Biochemist: The target is a DUF6527 family protein from Gammaproteobacteria, with this sequence: MADVIRVDGPRASFTCPGCKARHTIMIAPSRPGTPVWTWNGRKDQPTFKPSILVTGTWPITDDEADRIMAGEKIEPEPFRCHSFVTDGRIRFLSDCTHEMAGETVDLVPEARP

The binder starts as this nanobody: QVQLQESGGGLVQAGGSLRLSCAVSGSDSNIVEMDWYRQAPGKQRELVASLYLDGITEYADSVKGRFTITRDNAKNTVYLQMNSLKPEDTAVYYCHALALDSTRPYSLRAYWGQGTQVTVSS

Where does it sit?

Structural biologist: Across several strands and their neighbouring loops. Numbering is sequential along each chain, without an antibody scheme. The binder's E33, D35 and E58 form salt bridges with target R22, while its CDR3 backbone pairs with target L53 and T55. All structures and effects on binding here are computed, not measured.

Biochemist: Does N30→D + L100→Y + T103→S + A110→M leave the binder's affinity intact?

Structural biologist: No, predicted affinity actually increases. In CDR3, M110 keeps alanine's backbone hydrogen bond to target T55 and reaches target A21, H23, V54 and F79. Y100 adds target M26 and W37 to leucine's contacts with T34 and P35. Binder D30 gains a salt bridge to target R31, while position 103 stays unengaged. Covering more nonpolar surface plausibly helps, though no swap is isolated. This variant becomes the parent sequence, the base for further swaps.

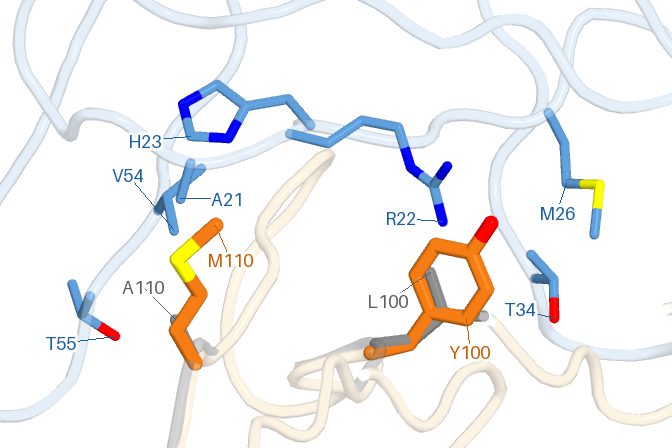
A110→M + L100→Y near target A21, M26, T34 and V54, with old side chains gray, new ones orange and target residues blue. Throughout, dashed lines are the polar contacts of just the one model drawn; some don't hold up in repeat predictions, and the text doesn't count them.

Biochemist: Is D28→I + R109→V likely to make the binder stickier?

Structural biologist: Yes, likely stickier, and this becomes the parent sequence. Position 28 has no lasting contact either way, and 109 only grazes target T55 and G56 before and after. Binder V32 now rests against target T24, but the contacts don't clearly explain the gain.

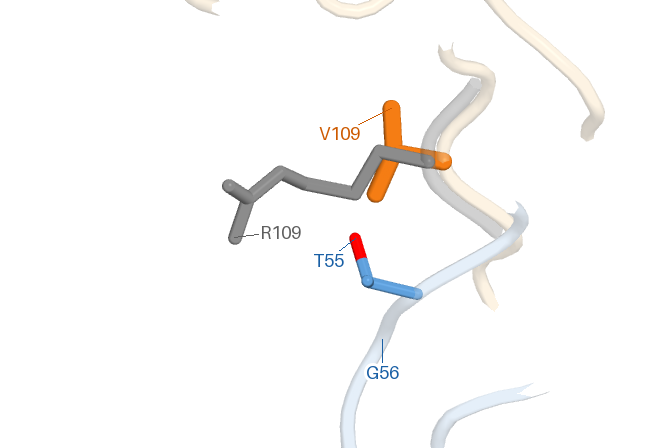
R109→V beside target T55 and G56.

Biochemist: How would binding shift with I31→P + S50→K + Y52→F + L53→A?

Structural biologist: It would likely weaken. Binder S50 and Y52 both hydrogen-bond to target R22. The swaps remove those bonds and put a positive lysine beside that arginine, and the salt bridges from binder E33 and D35 disappear. Repulsion is a plausible cause, although P31 and A53 also largely let go of target R31.

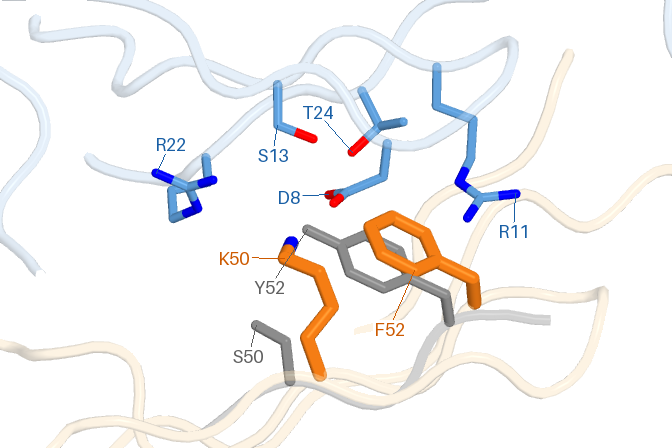
Y52→F + S50→K near target R11, R22 and T24.

Biochemist: Does I31→Q + H96→M leave affinity intact?

Structural biologist: Yes, computed affinity is about the same, and ties, like losses, aren't carried forward. Position 31 bonds to target R31 through its backbone, which glutamine does just as isoleucine does. Position 96 trades a faint contact with target A21 for one with R22.

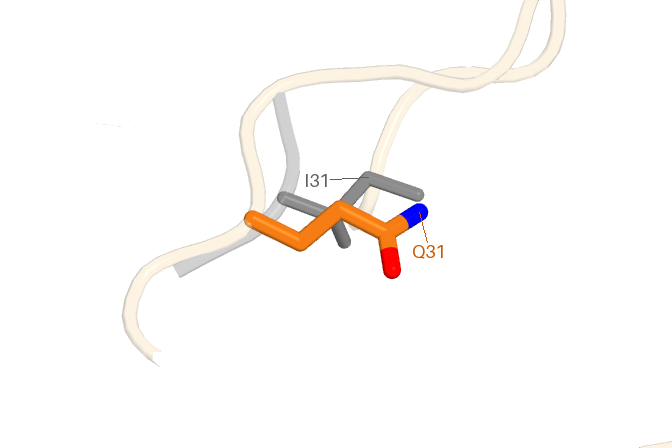
I31→Q, with no target residue close enough to draw.

Biochemist: Is I31→D + L98→I likely to make it stickier?

Structural biologist: No, likely far less sticky. D31 gains a salt bridge to target R31 and a hydrogen bond to T34, but loses the backbone bond. I98 gives up leucine's contact with target T24, and binder V32, L47 and Y52 lose packing too. Apparently a new charge pair can't offset a looser fit.

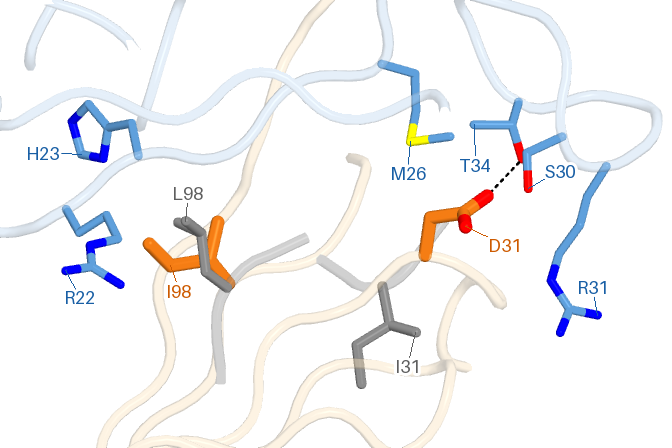
I31→D + L98→I near target R22, H23, R31 and T34, with the old binder laid onto the new pose.

Biochemist: How would binding respond to D54→R + V109→P?

Structural biologist: It would likely weaken sharply. No reliable bound arrangement emerges, so any explanation is tentative. Arginine would turn D54's salt bridge with target R11 into a repulsion. Binder V109 hardly meets the target, but proline there could distort the backbone pairing on either side.

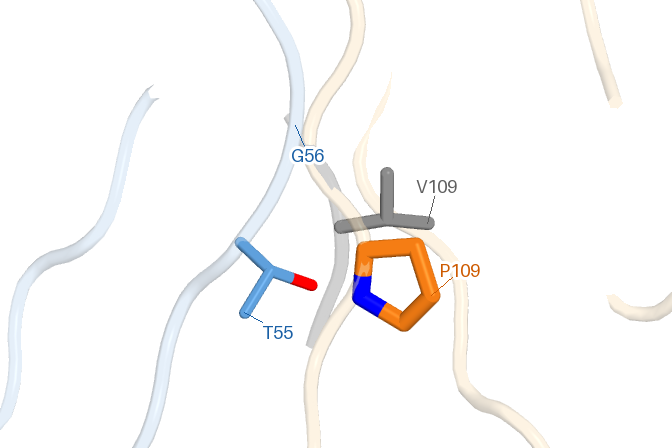
V109→P beside target T55 and G56.

Biochemist: Does affinity survive L98→T + Y100→R?

Structural biologist: No, predicted affinity drops. The shorter T98 no longer reaches target T24. R100 keeps target T34 and P35 but loses tyrosine's contacts with M26 and W37, including a hydrogen bond to the M26 backbone. Either loss could contribute.

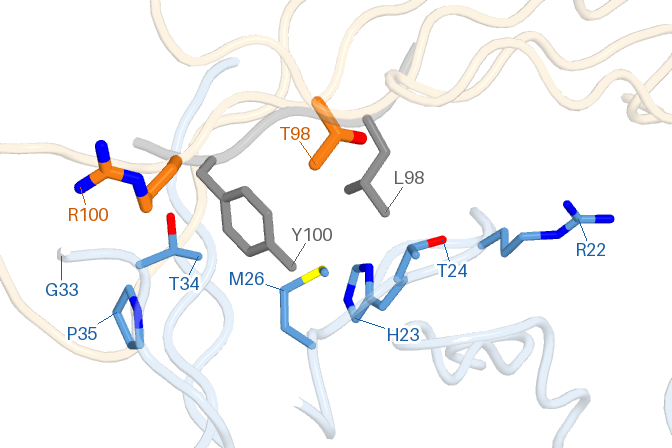
L98→T + Y100→R near target T24, M26, T34 and P35.

Biochemist: Would D54→Q + Y100→P make the binder stickier?

Structural biologist: No, likely much less sticky. Neutral Q54 forfeits the salt bridge to target R11, and P100 retains only target T34 and P35. Proline may also strain CDR3, but the two swaps can't be separated.

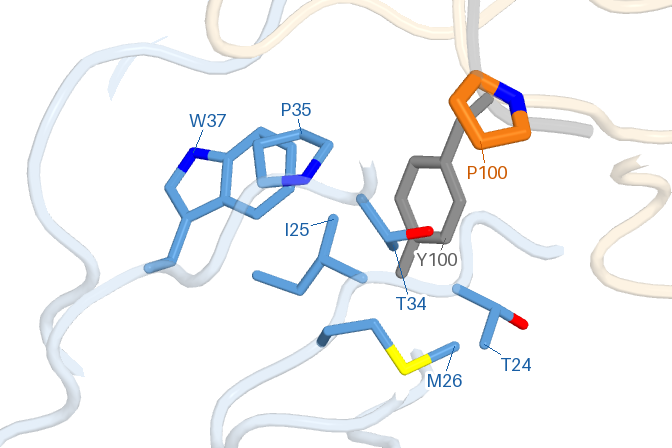
Y100→P near target M26, T34, P35 and W37.

Biochemist: How would binding shift if the binder took on L53→S + L98→F?

Structural biologist: It would probably not shift. S53 loses leucine's contact with target R31, while the larger F98 keeps target T24 and adds H23 and V54. The effects may cancel, or both may be small.

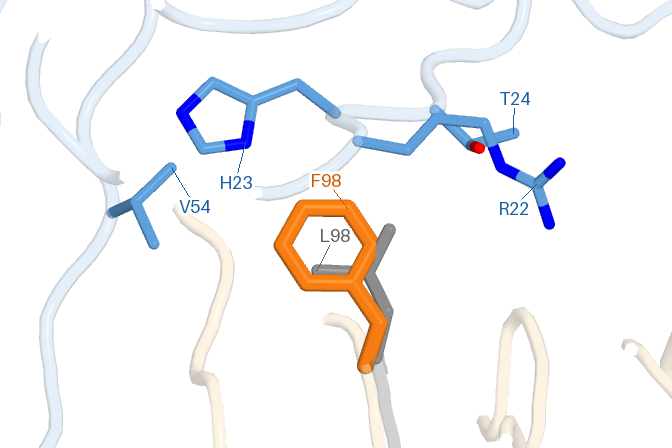
L98→F near target H23, T24 and V54.

Biochemist: Does I31→E + E33→T + Y100→V + Y106→I leave affinity intact?

Structural biologist: Yes, modelled affinity is essentially intact. I106 still lies against target P35, W37 and P50, suggesting that this nonpolar patch accepts an aliphatic side chain. Yet E31 loses its bond to target R31, T33 loses the salt bridge to target R22, and V100 keeps only target P35. The contacts don't explain why that costs so little.

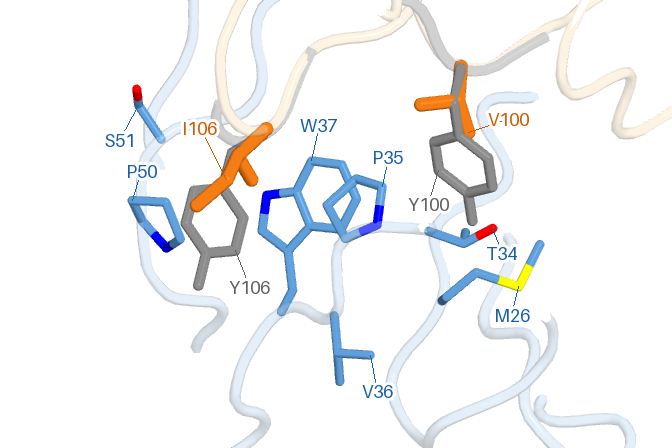
Y106→I + Y100→V near target P35, W37 and P50.

Biochemist: Is E33→Q + S50→G + L53→H + S107→N likely to make it stickier?

Structural biologist: No, likely unchanged. Q33 preserves the hydrogen bond to target T24, H53 still meets target R31, and N107 still meets target L53. Target R22 loses its polar bonds with binder positions 33, 35, 50 and 52, so that network seems to tolerate thinning when no positive charge is introduced.

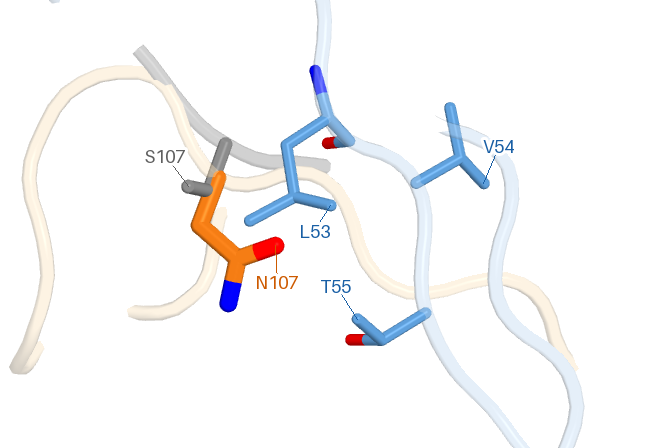
S107→N beside target L53, V54 and T55.

Biochemist: What would Y100→I + R104→S + L108→I + V109→E do to binding?

Structural biologist: It would likely weaken greatly. I100 keeps tyrosine's packing partners but loses its hydrogen bond, and S104 leaves target L53. I108 retains the backbone pairing and adds target W37, while E109 remains peripheral. Binder V32 and L47 lose contacts as well. Small disturbances may add up, but none clearly accounts for so large a drop.

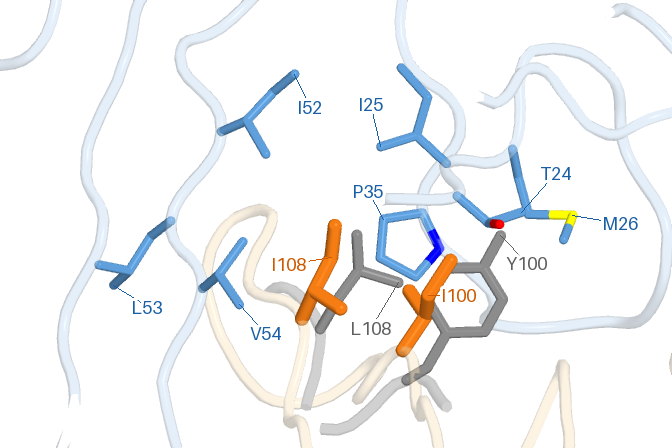
L108→I + Y100→I near target M26, P35, L53 and V54.

Biochemist: Is affinity preserved with Y52→F + Y100→D?

Structural biologist: Yes, it is predicted to hold. F52 stays against target R11 and R22 without the hydrogen bond, so the hydroxyl looks dispensable. D100 exchanges all of tyrosine's contacts for a salt bridge with target R31, which may compensate.

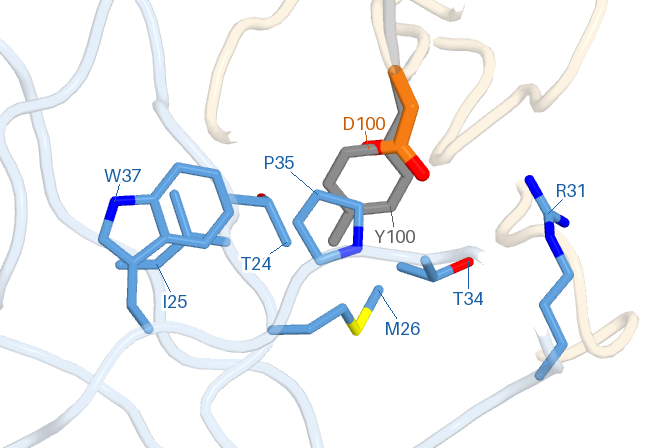
Y100→D near target M26, R31, T34 and W37.

Biochemist: Is the binder likely to be stickier with Y100→I + S107→G + L108→I + M110→Q?

Structural biologist: No, likely far less sticky. I100 loses target M26 and W37, G107 only brushes target L53, and the polar Q110 loses target A21. Binder positions 108 and 110 keep their backbone bonds, suggesting that pairing alone isn't enough. Both variants with Y100→I + L108→I fare badly, though neither isolates those swaps.

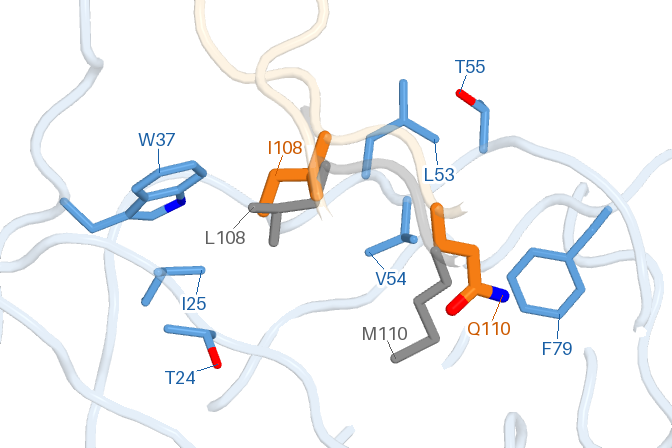
M110→Q + L108→I near target W37, V54, T55 and F79.

Biochemist: How would binding shift with I31→D + Y106→A?

Structural biologist: It would likely weaken. A106 keeps target W37 but loses P35, P50 and the backbone bond to target L53, and binder M110 slips off target F79. Alanine is probably too small for the patch, though D31 also loses its hold on target R31.

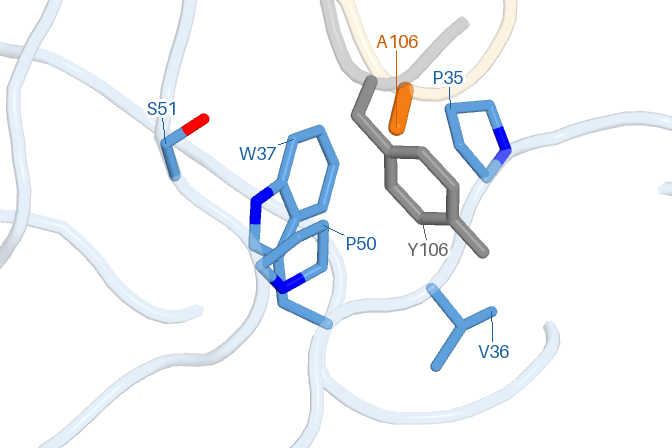
Y106→A near target P35, W37 and P50.

Biochemist: Does E33→Y + D35→Y + Y106→G + V109→S leave affinity intact?

Structural biologist: No, expected affinity falls steeply, and the binder shifts position. Bulky tyrosines replace two acids that pair with target R22, G106 only skims the patch its tyrosine covers, and S109 stays marginal. Disturbing both regions together may be what displaces it.

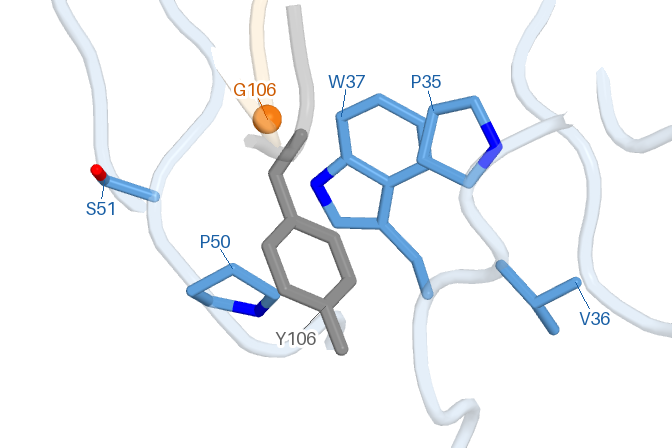
Y106→G near target P35, W37 and S51.

Biochemist: Which design comes out best overall?

Structural biologist: The one carrying D28→I + N30→D + L100→Y + T103→S + R109→V + A110→M, predicted to bind far better than the start, with a confidently modelled interface: QVQLQESGGGLVQAGGSLRLSCAVSGSISDIVEMDWYRQAPGKQRELVASLYLDGITEYADSVKGRFTITRDNAKNTVYLQMNSLKPEDTAVYYCHALAYDSSRPYSLVMYWGQGTQVTVSS

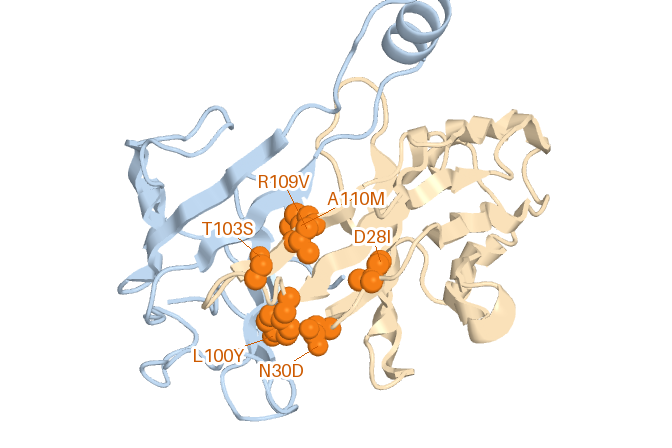
The whole final complex, with the target pale blue, the binder pale orange and side chains that differ from the start as orange spheres.

Biochemist: So what does this target want from a binder?

Structural biologist: The predictions favor a CDR3 whose backbone at 106, 108 and 110 pairs with target L53 and T55, with substantial hydrophobic side chains alongside. That means tyrosine or isoleucine at 106 over target P35, W37 and P50, leucine at 108, methionine at 110 toward target V54 and F79, and leucine or phenylalanine at 98 against target T24. Tyrosine at binder 100 offers both packing and a hydrogen bond, though variants with valine or aspartate hold level.

They also favor acids facing the target's arginines: binder D54 for R11, and binder E33, D35 and E58 around R22, where some polar bonds can be spared.

Since every variant combines swaps, the warnings are inferences. In the binder, avoid positive charge at 50, losing the acid at 54, β-branched residues at 98, tiny residues at 106, and proline at 100 or 109.